The target was an IS110 family transposase from Corynebacterium, possibly a single domain of it: MAYDFVIGMDVGKYFHHACVLDPQGRQVLSKRINQHEGSLRKIFGKFLTSDAEVLVVVDQPNNIGRLTVTVAQAIGADVRYLPGL

The starting binder was a nanobody, numbered sequentially along its chain: QVQLQESGGGLVQPGGSLRLSCAASGSDFRLYDYGWYRQPPGKQREWVATILQSGLALYADSVKGRFAISRDNAKNTVYLQMNDLKPEDTAVYYCNAEIDPDESWGQGTQVTVSS

Structure prediction before any mutation:
């Protein structure tokens, strides 16, 4: 598994918490993101450039996590489900 | 509240270089993510580059390999080094500062790439 960035999403009803890790597992970003397609596209798009492999990991892929999964897939990121920590 | 002032814009020939500066004041510089955006004539504002609080630099595909963003915490200044400039780089360039959930913008500096 060779990802340049891993985006961990703690999805919520009104907003999400995104944590981005580099290949060494270091946190390079921690940010709240509104439950809104435009906001999700903005943040994911900065990491998902033509030369980068990105994995989005969600704690809830259905219900409140569906928008996050749908947007991540639409912009070409791989998506995985990780049951809540 | 952080205040931002861009400088360093001007007229340059294709293939040339410019360095833009963004001076920040009024808040602790180290707490923010910074970015550069540009608005070409007749087009919407578009993202160019971001430098995160962590120091990680991220670039739009259109400028990768030609532009470099950096931050100098001692001078409270963000830079955009623009090399190999092309006519399509002509735009008003805006500095942006972000600390969740807040966002601040500079007034912009004009870059014109023309023969």
């Amino acid at each position: 598994m060779a990802y340049d960035f891993v985006i961990g999403m703690d999805v919520g009803k009104y907003f999400h918490h995104a944590c981005v890790l580099d290949p060494q597992g270091r946190q390079v970003l921690s940010k709240r993101i509104n439950q809104h397609e435009g906001s999700l596209r903005k943040i994911f798009g900065k990491f998902l450039t033509s030369d980068a492999e990105v994995l989005v990991v969600v704690d809830q892929p259905n219900n409140i996590g569906r928008l996050t999964v749908t947007v991540a897939q639409a912009i070409g990121a791989d998506v995985r489900y990780l049951p809540g920590l | 509240q952080v205040q931002l002032q861009e400088s360093g814009g001007g007229l340059v020939q294709p293939g040339g270089s410019l360095r833009l500066s963004c001076a920040a004041s009024g808040s602790d510089f180290r707490l923010y993510d910074y970015g550069w955006y540009r608005q070409p004539p007749g087009k919407q504002r578009e993202w160019v580059a971001t430098i995160l609080q962590s120091g990680l630099a991220l670039y739009a595909d259109s400028v990768k390999g030609r532009f470099a963003i950096s931050r100098d915490n001692a001078k409270n200044t963000v830079y955009l080094q623009m090399n190999d400039l092309k006519p399509e780089d002509t735009a008003v360039y805006y500095c942006n500062a972000e600390i969740d959930p807040d966002e601040s913008w500079g007034q912009g500096t004009q870059v014109t790439v023309s023969s």

All structures and effects described here are computational predictions, and none was tested by experiment.

The first mutant combined D33E in CDR1 with S54T in CDR2, and its predicted strength of binding grew. D33 had made no steady contact, whereas E33 formed salt bridges with target K31 and K46, plausibly through its longer reach. T54 still lay against target V28 but lacked the serine's hydrogen bond to that backbone. Binder L52 also gained contact with V28, and binder D100 a salt bridge with target R32. The individual contributions were unresolved, and both substitutions were carried forward as the running best.

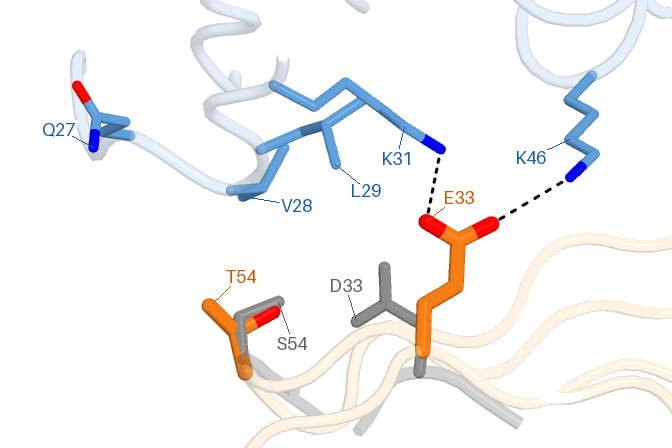
D33E and S54T are shown with target Q27, V28, L29, K31 and K46, with old side chains gray, new ones orange and target residues blue. Only one of the repeated predictions is pictured each time, with dashes for its possible hydrogen bonds; the description keeps to bonds found in a majority of the models.

Carrying E33Q, the nanobody was predicted to be a weaker binder than the running best. The glutamine only grazed target L29 and K46, and the salt bridges to K31 and K46 were gone. Binder Y37 gained a hydrogen bond to K46, while binder D100 lost its bridge to target R32. Because glutamine is about the size of glutamate, the result suggested that charge mattered here.

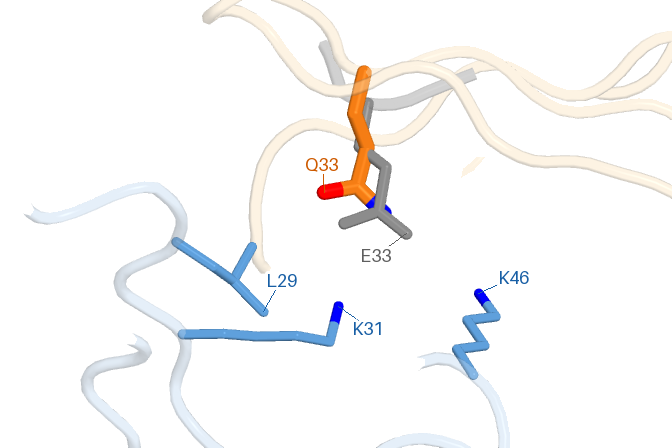
E33Q is shown with target L29, K31 and K46.

T50S, in CDR2, was computed to be affinity-neutral. Threonine and serine alike made only marginal contact with target K46, so the threonine's methyl group appeared to contribute little. T50 was retained.

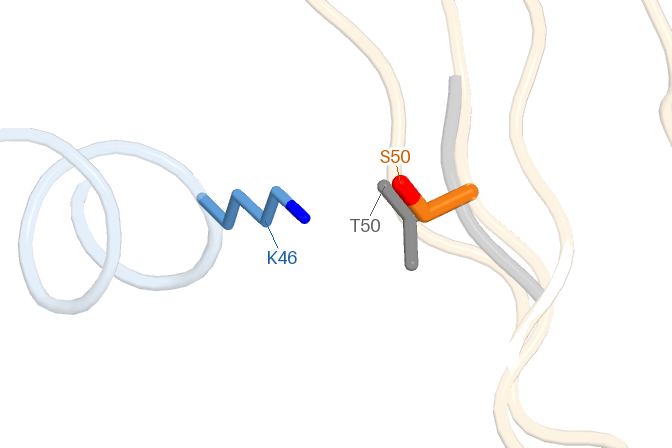
T50S is shown beside target K46.

E33D and the CDR2 substitution L56K, when placed in the running best, shifted modelled binding very unfavorably. E33 had bridged target K31 and K46, and L56 had rested against target F5 and V28, but the mutant could not be placed reliably on the target. Shortening the acid, putting a charge on a hydrophobic patch, or both could have been responsible.

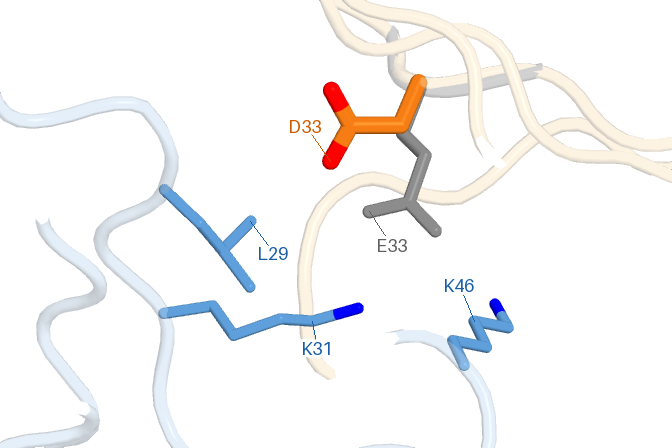
E33D is laid onto the earlier design's pose, with target L29, K31 and K46.

The L58K variant was predicted to engage the target far less strongly than the running best did. This CDR2 leucine had packed against target K46 and F47, and with lysine no dependable binding mode emerged. A positive charge would probably be poorly accommodated between an aromatic ring and another lysine.

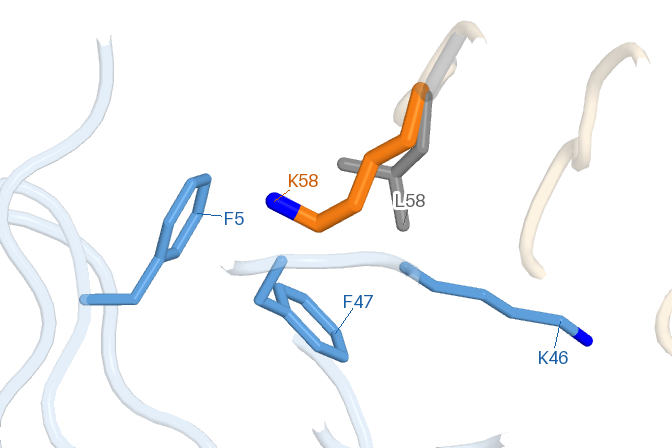
L58K is laid onto the earlier design's pose, with target F5, K46 and F47.

Variant L58I showed a large loss in computed affinity. The leucine's packing against target K46 and F47 gave way to an uncertain placement of the binder. Isoleucine is similarly hydrophobic but branches closer to the backbone, so the site appeared to depend on leucine's shape as well as its nonpolar character.

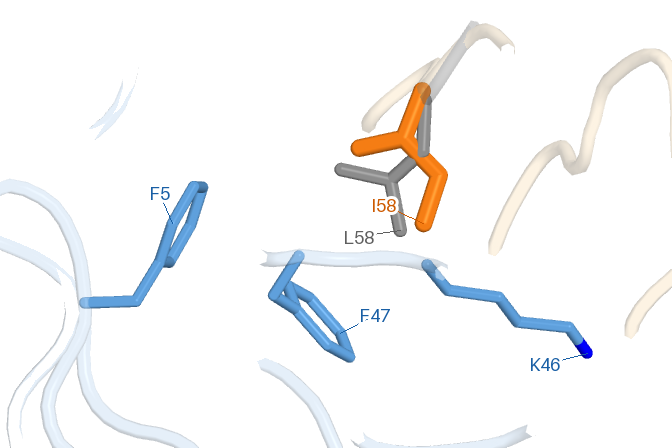
L58I is shown with target F5, K46 and F47.

For the CDR3 mutant D100N, the predicted strength of binding persisted. The aspartate had touched target K31 and R32, forming both a salt bridge with R32 and a hydrogen bond to its backbone. Asparagine kept only the hydrogen bond and the packing against R32, suggesting that the charge was dispensable. D100 stayed in the running best.

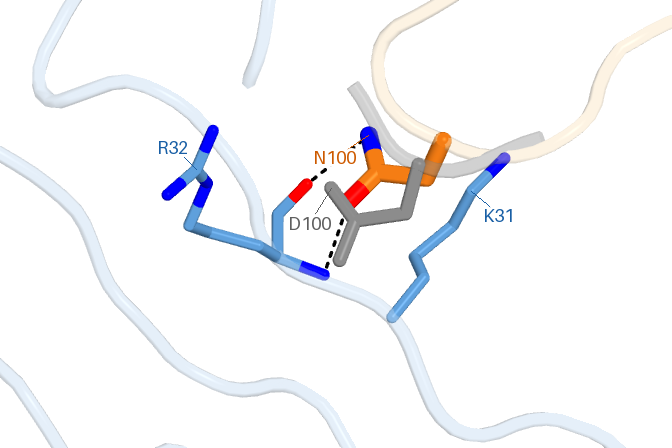
D100N is shown with target K31 and R32.

Carrying T50L, the nanobody was expected to be a much weaker binder than the running best. T50 had only brushed target K46, yet the mutant had no well-defined bound position. The contacts did not explain this, although the tolerance of serine would fit a site with room only for small side chains.

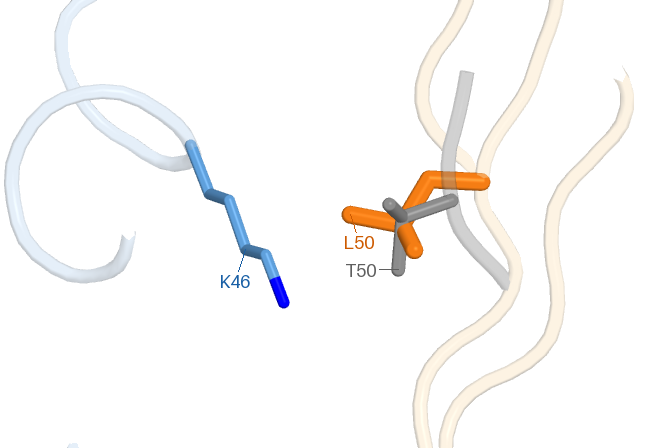
T50L is shown beside target K46.

D100T was predicted to be affinity-neutral. Threonine gave up the salt bridge to target R32 and the contact with K31, but still lay against R32 and hydrogen-bonded to its backbone. As with asparagine, these retained contacts seemed sufficient. The substitution was not carried forward.

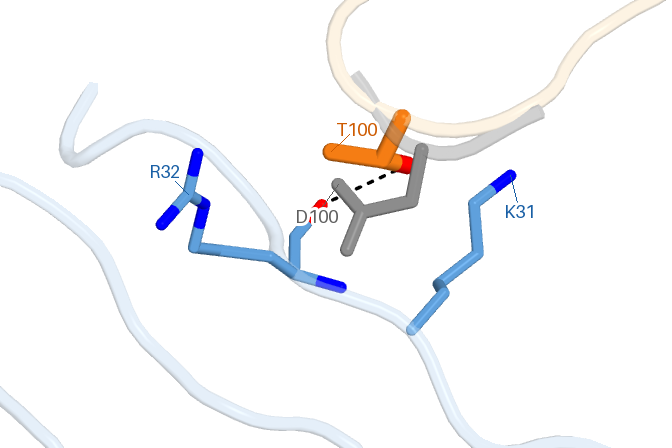
D100T is shown with target K31 and R32.

Placing E98S in CDR3 of the running best shifted computed binding unfavorably. The glutamate had formed salt bridges with target K31 and K42, whereas the short, neutral serine scarcely reached K31. Binder D100 also lost its bridge to target R32. Like position 33, this site seemed to need an acid that could reach the target's lysines.

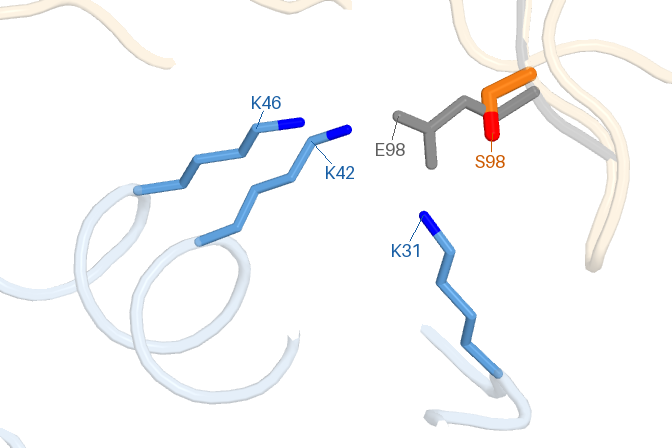
E98S is shown with target K31, K42 and K46.

The mutant bearing T54D and L56I engaged the target far less strongly in the prediction than the running best did. Previously both positions had contacted target V28, and L56 also F5. The binder now sat differently, with D54 lacking a steady partner and I56 lying against target H36. Either the new charge or the altered branching might have disturbed the hydrophobic fit.

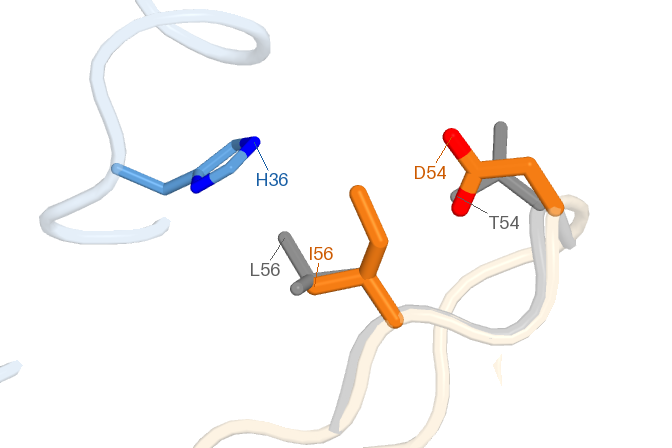
L56I and T54D are shown with target H36, with the old binder laid onto the new pose.

Variant L52M, in CDR2, showed a loss in predicted affinity. Leucine had packed against target V28 and L29, while methionine contacted L29 and F47. Within the binder, T50 gained packing against target K46, T54 gained a hydrogen bond to the V28 backbone, and L56 exchanged target F5 for F47. Binder D100 lost its hydrogen bond and packing with target R32, so the longer side chain may have resettled CDR2 at the expense of CDR3.

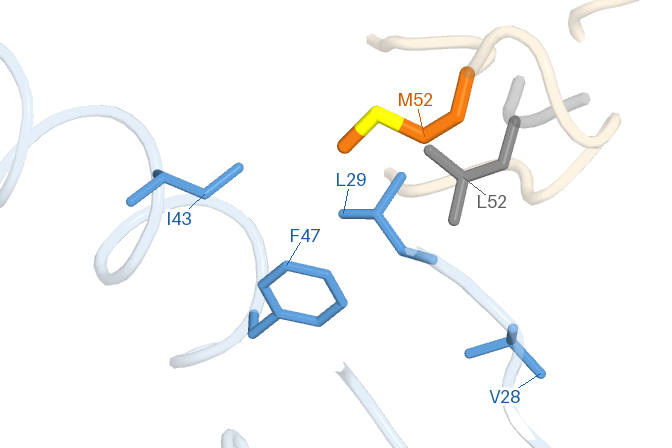
L52M is shown with target V28, L29, I43 and F47.

For the mutant combining E33Y and D100E, the modelled strength of binding shrank sharply. No reliable complex was obtained. Tyrosine removed the charge that had paired with target K31 and K46 and added bulk, while glutamate lengthened the side chain beside target R32. The earlier E33Q result made the lost charge a plausible contributor, but neither substitution was isolated.

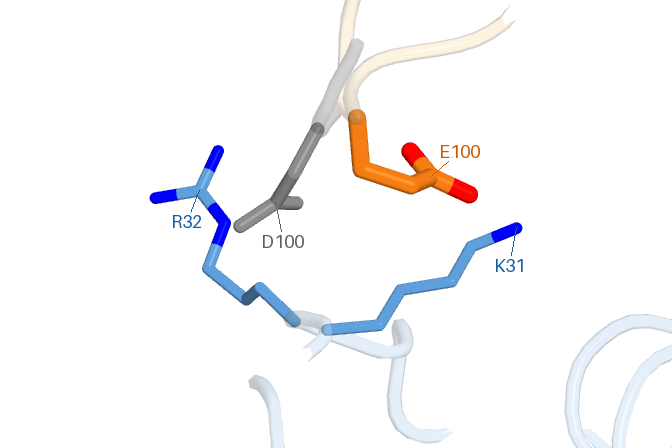
D100E is shown with target K31 and R32.

Carrying P101Q in CDR3, the nanobody was predicted to be a stronger binder than the running best. Proline had hardly reached target R32, whereas glutamine hydrogen-bonded to its backbone and packed against target I33 and N34. Binder T50 gained a hydrogen bond to target K46, and binder D100 lost its salt bridge to R32. Fuller contact with this target strand probably outweighed that loss, and P101Q joined the running best.

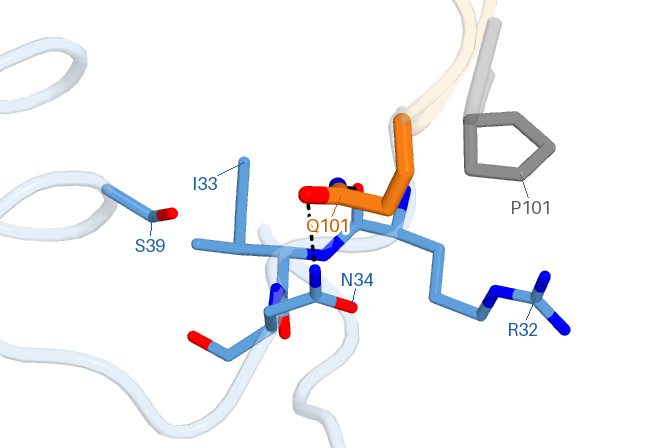
P101Q is shown with target R32, I33, N34 and S39.

Together, L52K and L58V were computed to be strongly affinity-reducing. L52 had covered target V28, L29 and F47, and L58 had met target K46 and F47, but the mutant's placement was uncertain. A charge on the hydrophobic patch and a smaller, β-branched residue at position 58 were both plausible causes, and their effects could not be separated.

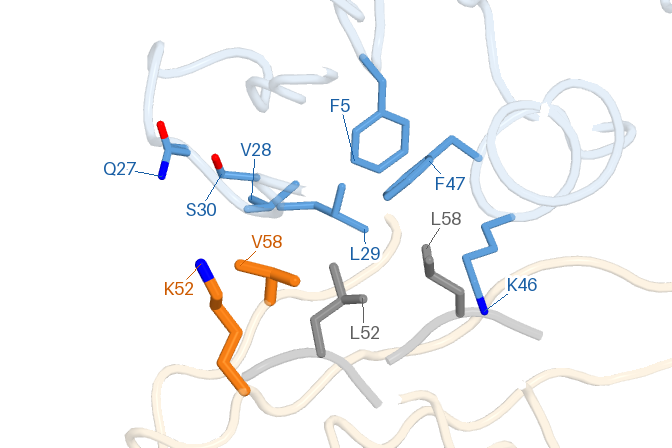
L52K and L58V are shown with target F5, V28, L29, K46 and F47, among others.

L52W, when placed in the running best, shifted predicted binding unfavorably. Tryptophan kept the leucine's contacts with target L29 and F47 and added I43 and K46, but left V28. Binder T54 gained a hydrogen bond to the V28 backbone, and binder L56 and L58 reached target F47 and F5, respectively. In CDR3, however, E98 lost a salt bridge to target K46 and D100 its hydrogen bond to the R32 backbone. As with methionine, new CDR2 contacts seemed to cost CDR3 some of its own.

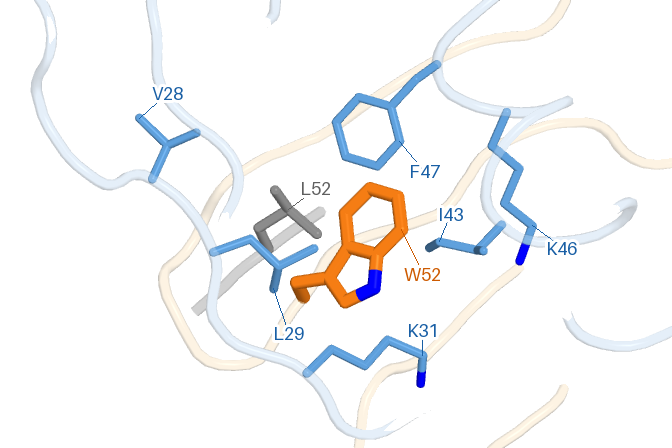
L52W is shown with target V28, L29, K31, I43, K46 and F47.

The mutant with T54D and D100E was predicted to engage the target far less strongly than the running best did. T54 had rested on target V28, and D100 had bonded to the backbone of target R32, but no trustworthy arrangement was found for the mutant. Each substitution had appeared in another strongly unfavorable pair, and because neither was tried alone, the cause remained open.

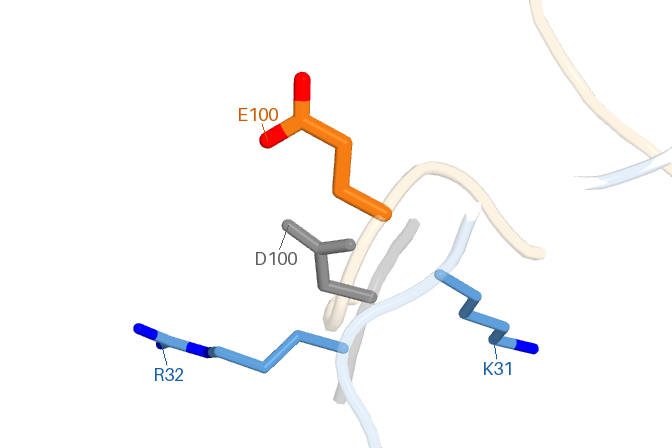
D100E is shown beside target K31 and R32.

Variant Q101I showed a gain in predicted affinity. Isoleucine packed against target R32, giving up the glutamine's backbone hydrogen bond and its contacts with target I33 and N34. Binder D100 regained its salt bridge to R32 and binder L58 gained contact with target F5, while T50 lost its hydrogen bond to target K46. Nonpolar packing along the arginine may have helped, though the contacts did not fully explain the gain. Q101I was carried forward.

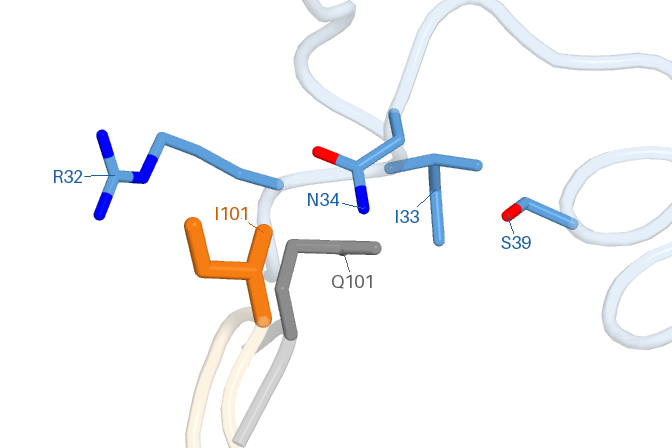
Q101I is shown with target R32, I33, N34 and S39.

The best design overall carried D33E, S54T and P101I and was predicted to bind far more strongly than the starting nanobody: QVQLQESGGGLVQPGGSLRLSCAASGSDFRLYEYGWYRQPPGKQREWVATILQTGLALYADSVKGRFAISRDNAKNTVYLQMNDLKPEDTAVYYCNAEIDIDESWGQGTQVTVSS

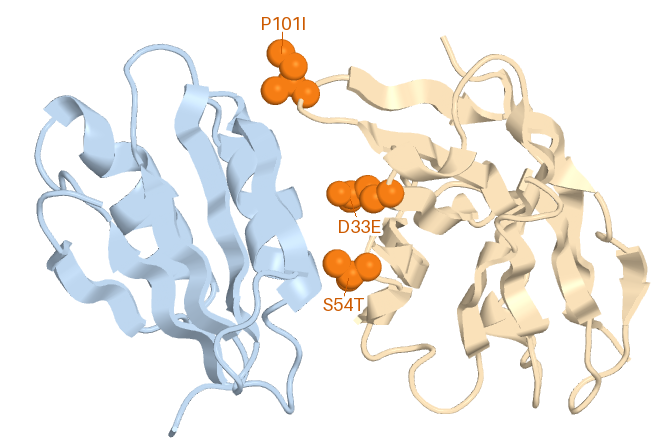
The final complex is shown with the target pale blue, the binder pale orange and the side chains that differ from the start as orange spheres.

The predictions favored a binder that met the target's lysines with long acidic side chains: E33 for K31 and K46, and E98 for K31, K42 and K46. They also favored leucines at binder positions 52, 56 and 58, with T54 alongside, over the hydrophobic patch of target F5, V28, L29 and F47. Beside target R32, binder position 100 accepted aspartate, asparagine or threonine, each bonding to the target backbone, while position 101 did best with isoleucine, followed by glutamine. Binder W47 and E103 contacted target K46 and K42, respectively, and binder D61 and K64 met the target loop from T49 to D51, but these positions were never varied.

The predictions disfavored neutralizing binder E33 or E98, enlarging T50 to leucine, and replacing L52 or L58, even with the hydrophobic alternatives tried. Charges at positions 52, 54 or 56 and glutamate at 100 also appeared best avoided, although that evidence came only from paired substitutions.